Target, sporulation and cell division protein SsgA from Lentzea: MHGNEDKEITRHLSFSATSRPGASVGAVLRYSTASPYEVTATFTSPADGSVVTWSFARELLFDGLFVATGCGDVSVRPAPQDADVIHLELRSDHGHAVLSTPVSDVAEFLAETHRVVAPGDESLWFNFDQELHRLVETG

Starting nanobody, numbered sequentially along the chain: QVQLQESGGGLVQPGGSLRLSCAASGTIVDRLLLGWYRQAPGKERELVASILDESSIYYAESVEGRFTISRDNVKNTLYLQMNSLKPEDTAMYYCRDLVTNSWGQGTQVTVSS

Backbone model:
């Protein structure tokens, strides 16, 4: 049984830039039952403290634990020669980065999101009638 | 922690079948993220098949159509049904849970005429 109130899961992770192994990038992964299909990652730049947020499918992150998976500007894959590490590739107009982190940290975050919203149950958190009325009223 | 124990390996002729099992025990969470990997002599360990739930199953191209992964959540057991085995399938087969980053000790599969 799921609740009607929104829940949010937050996990603080540390990534390494694969091009600069000594550089650490702090990140916060978030999952909200209000947006049950997506995950957000908020990165803090070690150079100037600026913050960048990326959103992508929870399923993309999940599939990427096992096989190279990409969708536009975001790709996730197991590291080619280190089964304990995953690579997150991010592309934007301003740059391209490949970040690495332990697979278990990401898997644990995803497992927590699965306890709240199981894979395949995302639509149970979507209020179709309420959204349909809202779209009809504004459109 | 989760402990994983593989079984079901053995020697089989080309074209034969084997069913591998992986029993999970210890401090078990409901949502183990499980996969089968294999390592042939002189090669790196590679993904064979993985299962997140009934709707999310992956197979390496080399085994698709011949191998079937499944799980029994009541028994906490992961299975790999291997049909139409080829000499290229000879390897040590490992079970893994990604959440705990736990590996089994492996079970040997040898396909030879």
């Amino acid at each position: 049984m799921h609740g009607n109130e929104d829940k949010e899961i937050t996990r603080h992770l540390s990534f390494s830039a694969t091009s600069r192994p000594g550089a650490s990038v702090g990140a916060v992964l978030r999952y909200s039952t209000a947006s049950p299909y997506e995950v957000t990652a908020t990165f803090t730049s070690p150079a100037d403290g600026s913050v960048v947020t990326w959103s992508f499918a929870r399923e993309l992150l999940f599939d990427g634990l096992f096989v190279a998976t990409g969708c536009g500007d975001v790709s996730v894959r197991p590291a080619p020669q280190d089964a304990d590490v995953i690579h997150l590739e991010l592309r934007s107009d301003h740059g391209h980065a490949v970040l690495s982190t332990p697979v278990s940290d990401v898997a644990e975050f995803l497992a927590e999101t699965h306890r709240v919203v199981a894979p395949g149950d995302e639509s149970l958190w979507f209020n179709f009638d309420q959204e349909l009325h809202r779209l009809v009223e504004t459109g | 922690q989760v402990q994983l124990q593989e079984s079901g390996g053995g020697l089989v002729q080309p074209g034969g079948s084997l069913r591998l099992s992986c029993a999970a025990s210890g401090t078990i969470v409901d949502r183990l993220l499980l996969g089968w990997y294999r390592q042939a002599p002189g090669k790196e360990r590679e993904l064979v098949a993985s299962i997140l739930d009934e709707s999310s199953i992956y197979y390496a191209e080399s085994v698709e159509g011949r191998f079937t992964i499944s799980r029994d959540n009541v028994k906490n057991t992961l299975y790999l049904q291997m049909n139409s085995l080829k000499p290229e399938d000879t390897a040590m087969y490992y079970c893994r849970d990604l959440v705990t980053n736990s590996w089994g000790q492996g079970t040997q599969v040898t396909v030879s005429s």

All structures and binding changes here are computed predictions, not measurements.

L33E/L34I/N101Q alters binder Leu33, which rests on target Phe62 and Ala107; Leu34, which grazes target Phe66; and Asn101, which hydrogen-bonds to target Asp84. Predicted binding after these changes: sharply reduced. No reliable pose emerges. A charge against a nonpolar surface may be costly, though the three changes cannot be separated.

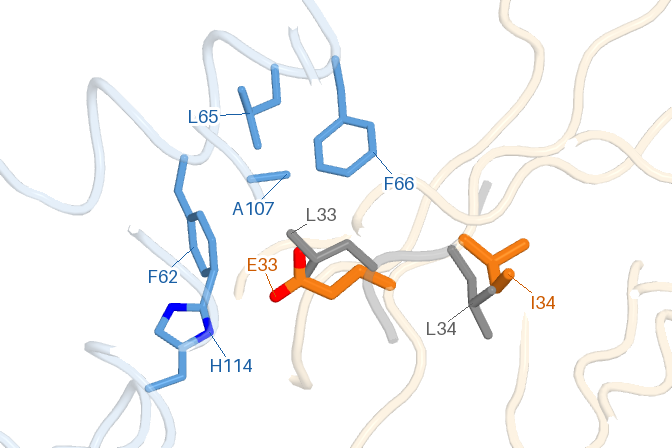
L33E/L34I laid onto the earlier pose near target Phe62, Phe66 and Ala107, with old side chains gray, new ones orange and target residues blue. Only one of the repeated predictions is pictured each time, with dashes for its possible hydrogen bonds; the text follows the consensus of the predictions, so the two can differ.

L33N/L52T replaces two binder leucines that both touch target Phe62. This design is predicted to bind much more loosely than the starting nanobody, which remains the incumbent. Its placement is uncertain; two smaller polar residues plausibly leave the aromatic ring poorly covered.

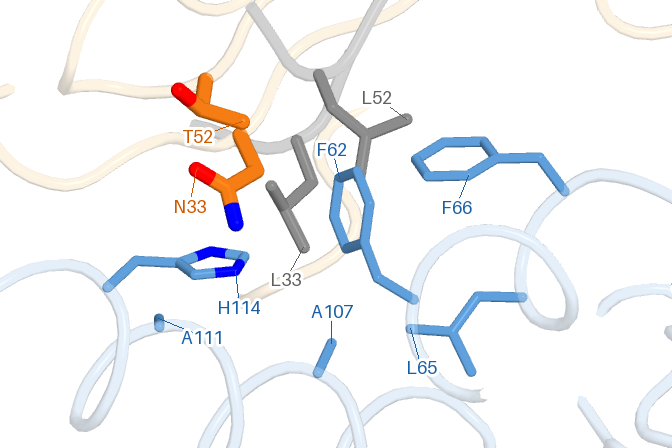
L33N/L52T near target Phe62, Phe66 and Ala107.

L52F/N101Y puts rings in place of binder Leu52, on target Phe62, and Asn101, bonded to target Asp84. The pair is expected to diminish affinity greatly. No dependable complex is modelled. Crowding or loss of the hydrogen bond could be responsible.

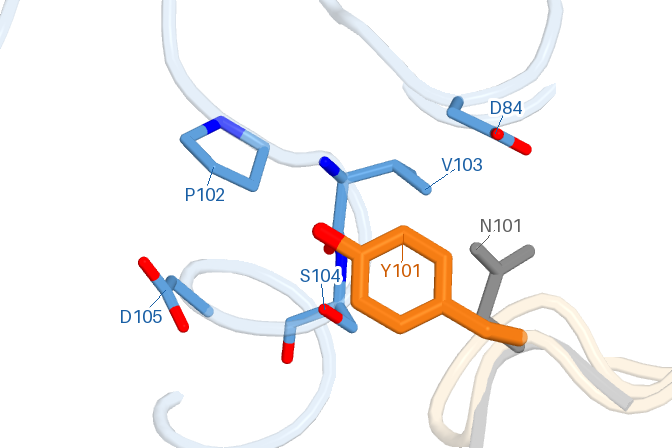
N101Y laid onto the earlier pose near target Asp84, Val103 and Ser104.

L52E/N101L changes the same binder residues, partners of target Phe62 and Asp84. This form is predicted to perform far worse than the incumbent. The pose is again unresolved. Both sites look mismatched, with a charge facing a ring and a nonpolar side chain facing a carboxylate.

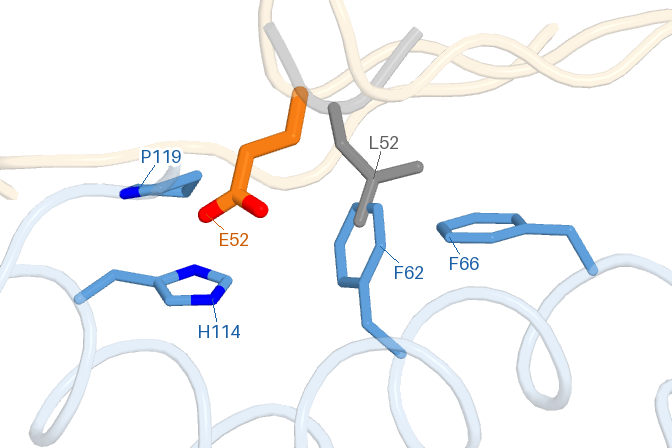
L52E near target Phe62, Phe66, His114 and Pro119.

L33Y/D53S changes binder Leu33, on target Phe62 and Ala107, and Asp53, which brushes target Pro119. For predicted binding the pair is beneficial, and it becomes the incumbent. Tyr33 keeps the leucine's partners, adds target Leu110 and Ala111, and hydrogen-bonds to their backbone and to His114. Binder Ser53 makes no steady contact, so the ring filling more of this helical surface is the likelier, though unisolated, cause.

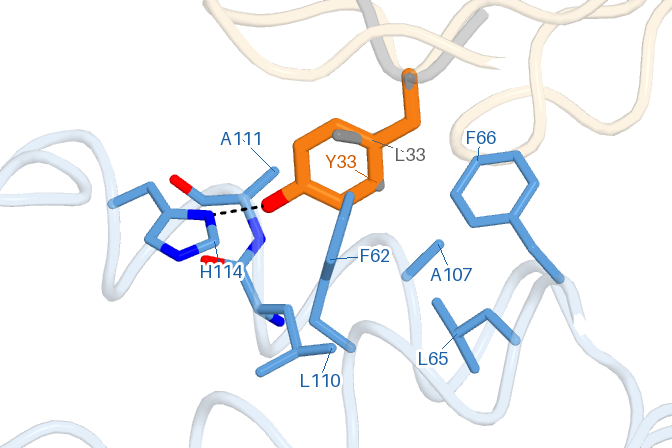
L33Y among target Phe62, Ala107, Leu110, Ala111 and His114.

Y33S/S50G removes that ring, with its contacts from target Phe62 to His114, and trims binder Ser50, which lies on target Phe66. Swapped into the incumbent, these changes severely impair modelled binding. Ser33 only skims target Ala111, and Gly50 only skims Phe66. The pose shifts: binder Ser56 and Tyr58 reach target Phe62 and Phe66, while packing on Ala83, Val103 and Pro119 is lost. Shrinking both side chains together may unseat the binder.

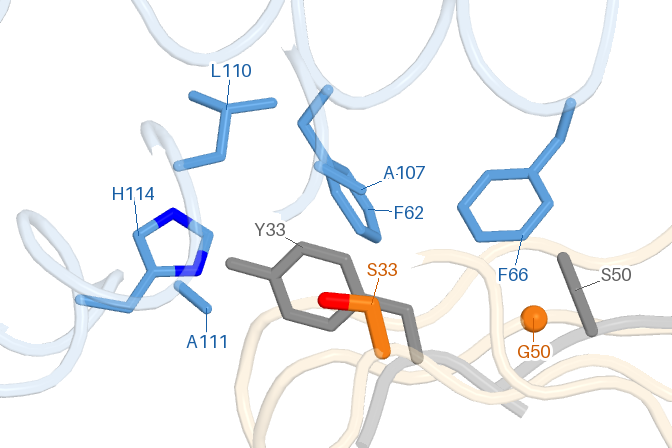
Y33S/S50G near target Phe62, Phe66 and Ala111.

Y33F/Y58R removes the hydroxyl that binder Tyr33 brings to its hydrogen-bonded site and replaces Tyr58, which lies against target Val67. Predicted binding afterward: essentially unchanged, so the incumbent stays. Phe33 contacts target Phe62, Leu65, Phe66 and Ala107 without hydrogen bonds, and Arg58 forms a salt bridge with target Asp63. Either the old bonds matter little or the new contacts offset them.

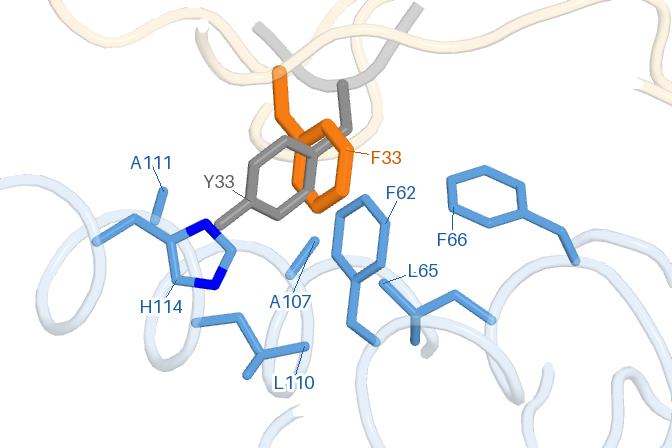
Y33F among target Phe62, Leu65, Phe66 and Ala107.

S50T/L52I changes binder Ser50, on target Phe66, and Leu52, now touching target Phe62, His114 and Pro119. The design is predicted to bind about as tightly as the incumbent and is not kept. Thr50 holds Phe66, Ile52 moves to target Asp63, and binder Val99 gains target Ala111. Side chains of similar size appear to be tolerated here.

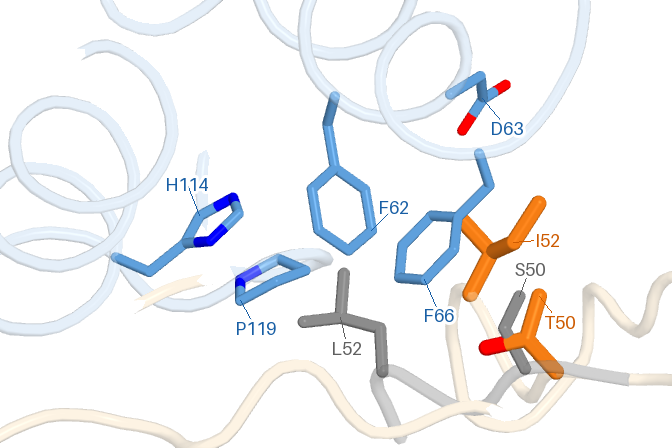
S50T/L52I near target Phe62, Asp63 and Phe66.

D30P/L52W replaces binder Asp30, salt-bridged to target Arg115, and Leu52, on target Phe62, His114 and Pro119. The pair is expected to diminish affinity. Pro30 scarcely reaches Arg115, Trp52 retains only Phe62, and binder Val99 leaves target Glu108. The lost charge pair and an ill-fitting ring are both plausible causes.

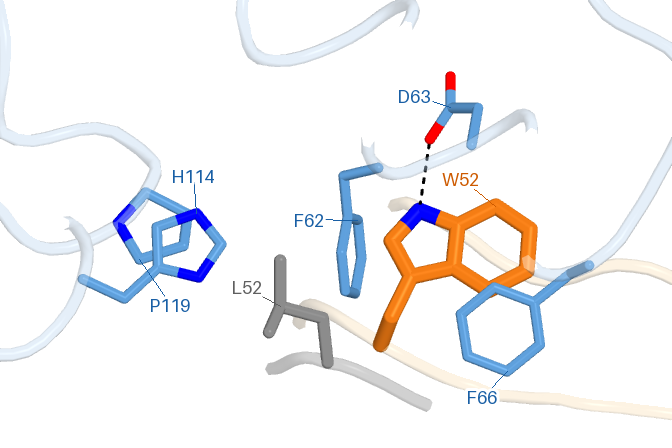
L52W near target Phe62, His114 and Pro119.

L34F/R96P changes binder Leu34, at the edge of target Phe66, and Arg96, which salt-bridges to target Asp84 and both touches Ala83 and hydrogen-bonds to its backbone. This form is predicted to perform far worse than the incumbent. No trustworthy pose results. Proline can supply neither polar interaction and may distort the base of CDR3; the larger residue at 34 could also disturb the fold.

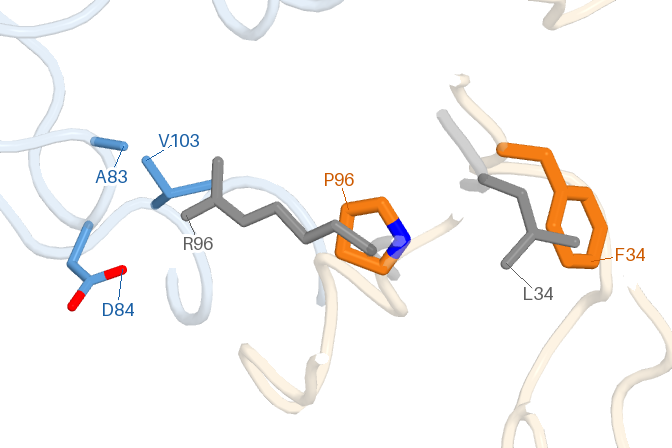
L34F/R96P with target Ala83, Asp84 and Val103.

V99Y/N101S alters binder Val99, against target Ala107 and Glu108, and Asn101, bonded to target Asp84. For modelled binding the pair is strongly detrimental. The binder has no settled position. Tyrosine may be too large against the helix, and serine too short to reach Asp84.

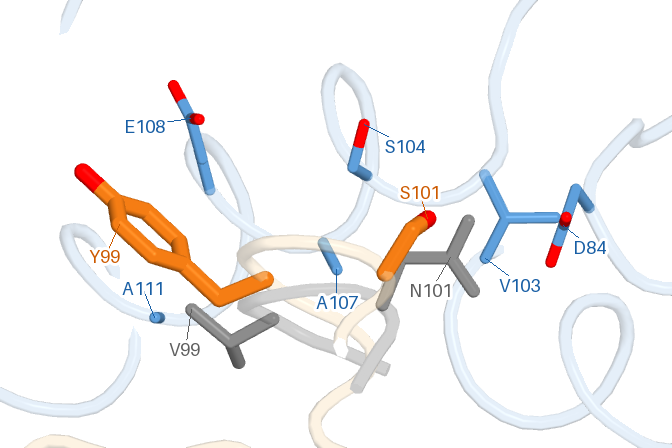
V99Y/N101S near target Asp84, Ala107 and Glu108.

L98K/V99W replaces binder Leu98, nestled among target Leu65, Phe66 and Val103, and Val99, on target Ala107 and Glu108. Placed in the incumbent, these changes greatly impair predicted binding. The complex cannot be placed with confidence. Burying a lysine charge beside a bulky tryptophan probably suits this hydrophobic patch poorly.

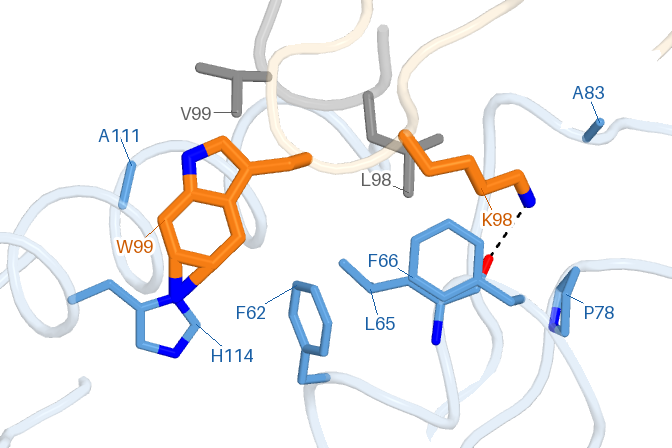
L98K/V99W near target Phe62, Leu65 and Phe66.

L52Y/R96Y/V99S changes binder Leu52, on target Phe62, His114 and Pro119; Arg96, on Ala83 and Asp84; and Val99, on Ala107 and Glu108. Predicted binding after the three: sharply reduced. With no reliable pose, the cause is unclear, although tyrosine cannot reproduce the arginine's salt bridge.

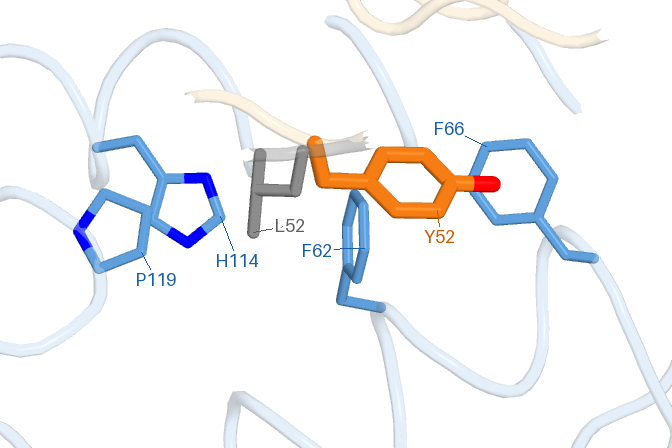
L52Y laid onto the earlier pose near target Phe62, His114 and Pro119.

L52I/L98P revisits binder Leu52, with the same partners, and replaces Leu98, on target Leu65, Phe66 and Val103. The design is predicted to bind far more loosely. No convincing pose appears. Since Ile52 is tolerated alongside Thr50, suspicion falls on Pro98, which shortens a hydrophobic anchor and constrains the loop.

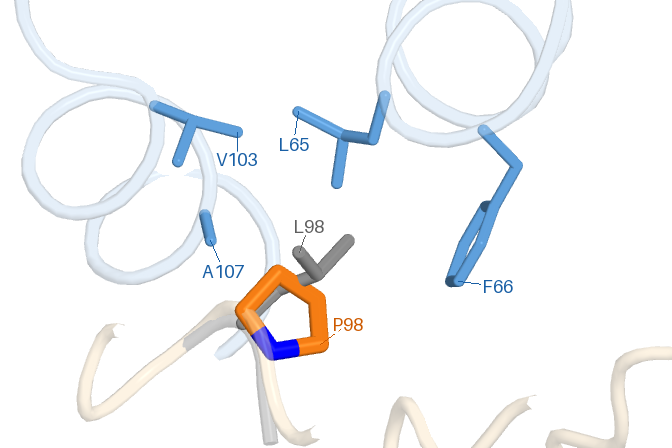
L98P near target Leu65, Phe66 and Val103.

Y33S/E54A removes the binder's Tyr33 ring from target Phe62, Ala107, Leu110, Ala111 and His114, and replaces Glu54, which has no steady contact. The pair is expected to enhance affinity greatly and becomes the incumbent. Ser33 touches only Phe62, and Ala54 grazes target Glu59. CDR2 resettles: binder Leu52 trades target Phe62, His114 and Pro119 for Asp63 and Phe66, while Ser53 meets Glu59. Because Y33S fares badly with S50G, its effect seems to depend on context. Removing a negative charge near target Glu59 and Asp63 may let the loop approach, but E54A is never tested alone.

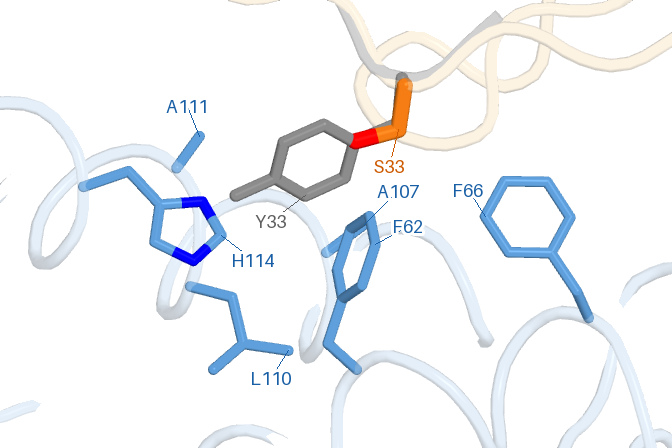
Y33S near target Phe62, Ala107 and His114.

V29I/R31I/S33F changes binder Val29, which has no stable contact; Arg31, which presses against the like-charged target Arg115; and Ser33, on target Phe62. This form is predicted to perform better than the incumbent and replaces it. Neither isoleucine holds a contact, while Phe33 spans target Phe62, Leu65, Ala107, Leu110, Ala111 and His114. Broader hydrophobic packing and relief of repulsion may both contribute.

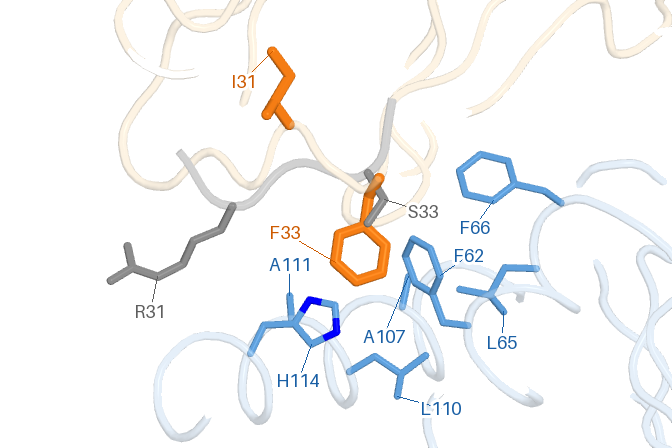
R31I/S33F near target Phe62, Leu65, Leu110 and His114.

S50W/Y58R replaces binder Ser50, on target Phe66, and Tyr58, on target Val67. For predicted binding the pair is detrimental. Trp50 covers both target residues, but Arg58 finds no lasting partner, unlike its earlier pairing with Asp63. The tryptophan apparently fails to make up for the lost tyrosine, or is itself too bulky.

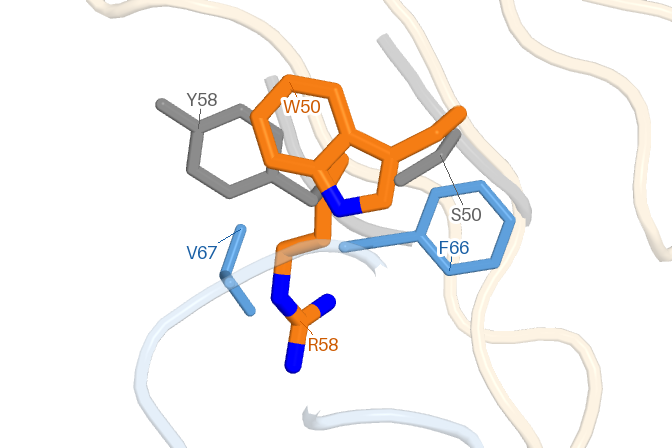
S50W/Y58R near target Phe66 and Val67.

L32T/L34S/T100I changes binder Leu32, on target Phe62 and Pro119, plus Leu34 and Thr100, which brush target Phe66 and Ser104 respectively. Swapped into the incumbent, the changes severely impair computed binding. Thr32 only skims Phe62 and Phe66, Ser34 still brushes Phe66, and Ile100 has no steady contact. Binder Leu98 gains target Val103, while Asn101 exchanges its Asp84 hydrogen bond for contact with Ser104. Thinner packing and the lost bond probably outweigh these gains.

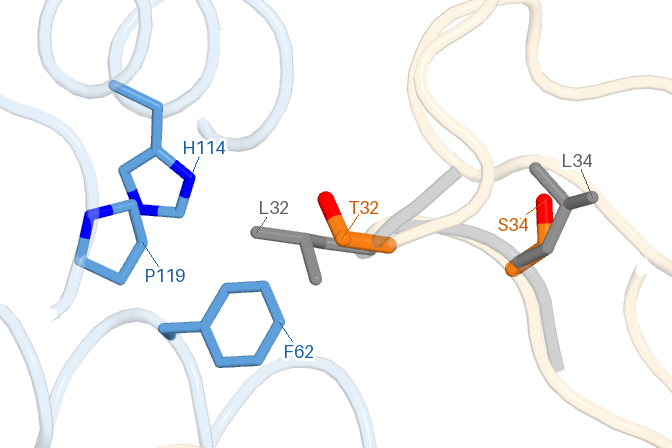
L32T/L34S near target Phe62, His114 and Pro119.

The best design overall carries V29I/R31I/L33F/D53S/E54A. It has a confidently modelled interface and is predicted to bind far better than the starting nanobody.

Its sequence: QVQLQESGGGLVQPGGSLRLSCAASGTIIDILFLGWYRQAPGKERELVASILSASSIYYAESVEGRFTISRDNVKNTLYLQMNSLKPEDTAMYYCRDLVTNSWGQGTQVTVSS

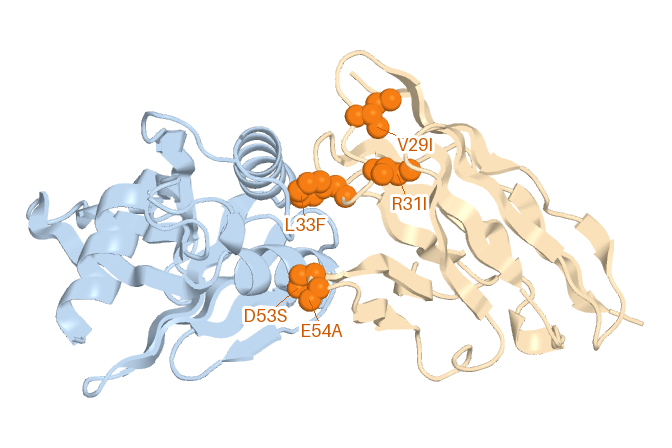
The final complex, with the target pale blue, the binder pale orange and side chains that differ from the start as orange spheres.

The predictions favor a binder that covers the target's hydrophobic helical surface around Phe62, Leu65, Phe66 and Ala107. An aromatic ring at binder position 33 covers it broadly, though serine can serve in some contexts. Around it, the favored residues are leucine at 32, 47 and 98, leucine or isoleucine at 52, valine at 99, a small serine or threonine at 50, and tyrosine at 58 against target Val67.

At the rim, the predictions favor binder Arg96 and Asn101 facing target Asp84, Asp30 hydrogen-bonding to target His114, and Ser53 hydrogen-bonding to target Asp63. Uncharged residues seem preferable at binder 54, near target Glu59, and at 31, near target Arg115.

They disfavor charges in the hydrophobic center, large rings at 52 or 99, proline at 96 or 98, and replacing Asn101. Every design combines several changes, so these preferences for single positions remain inferences.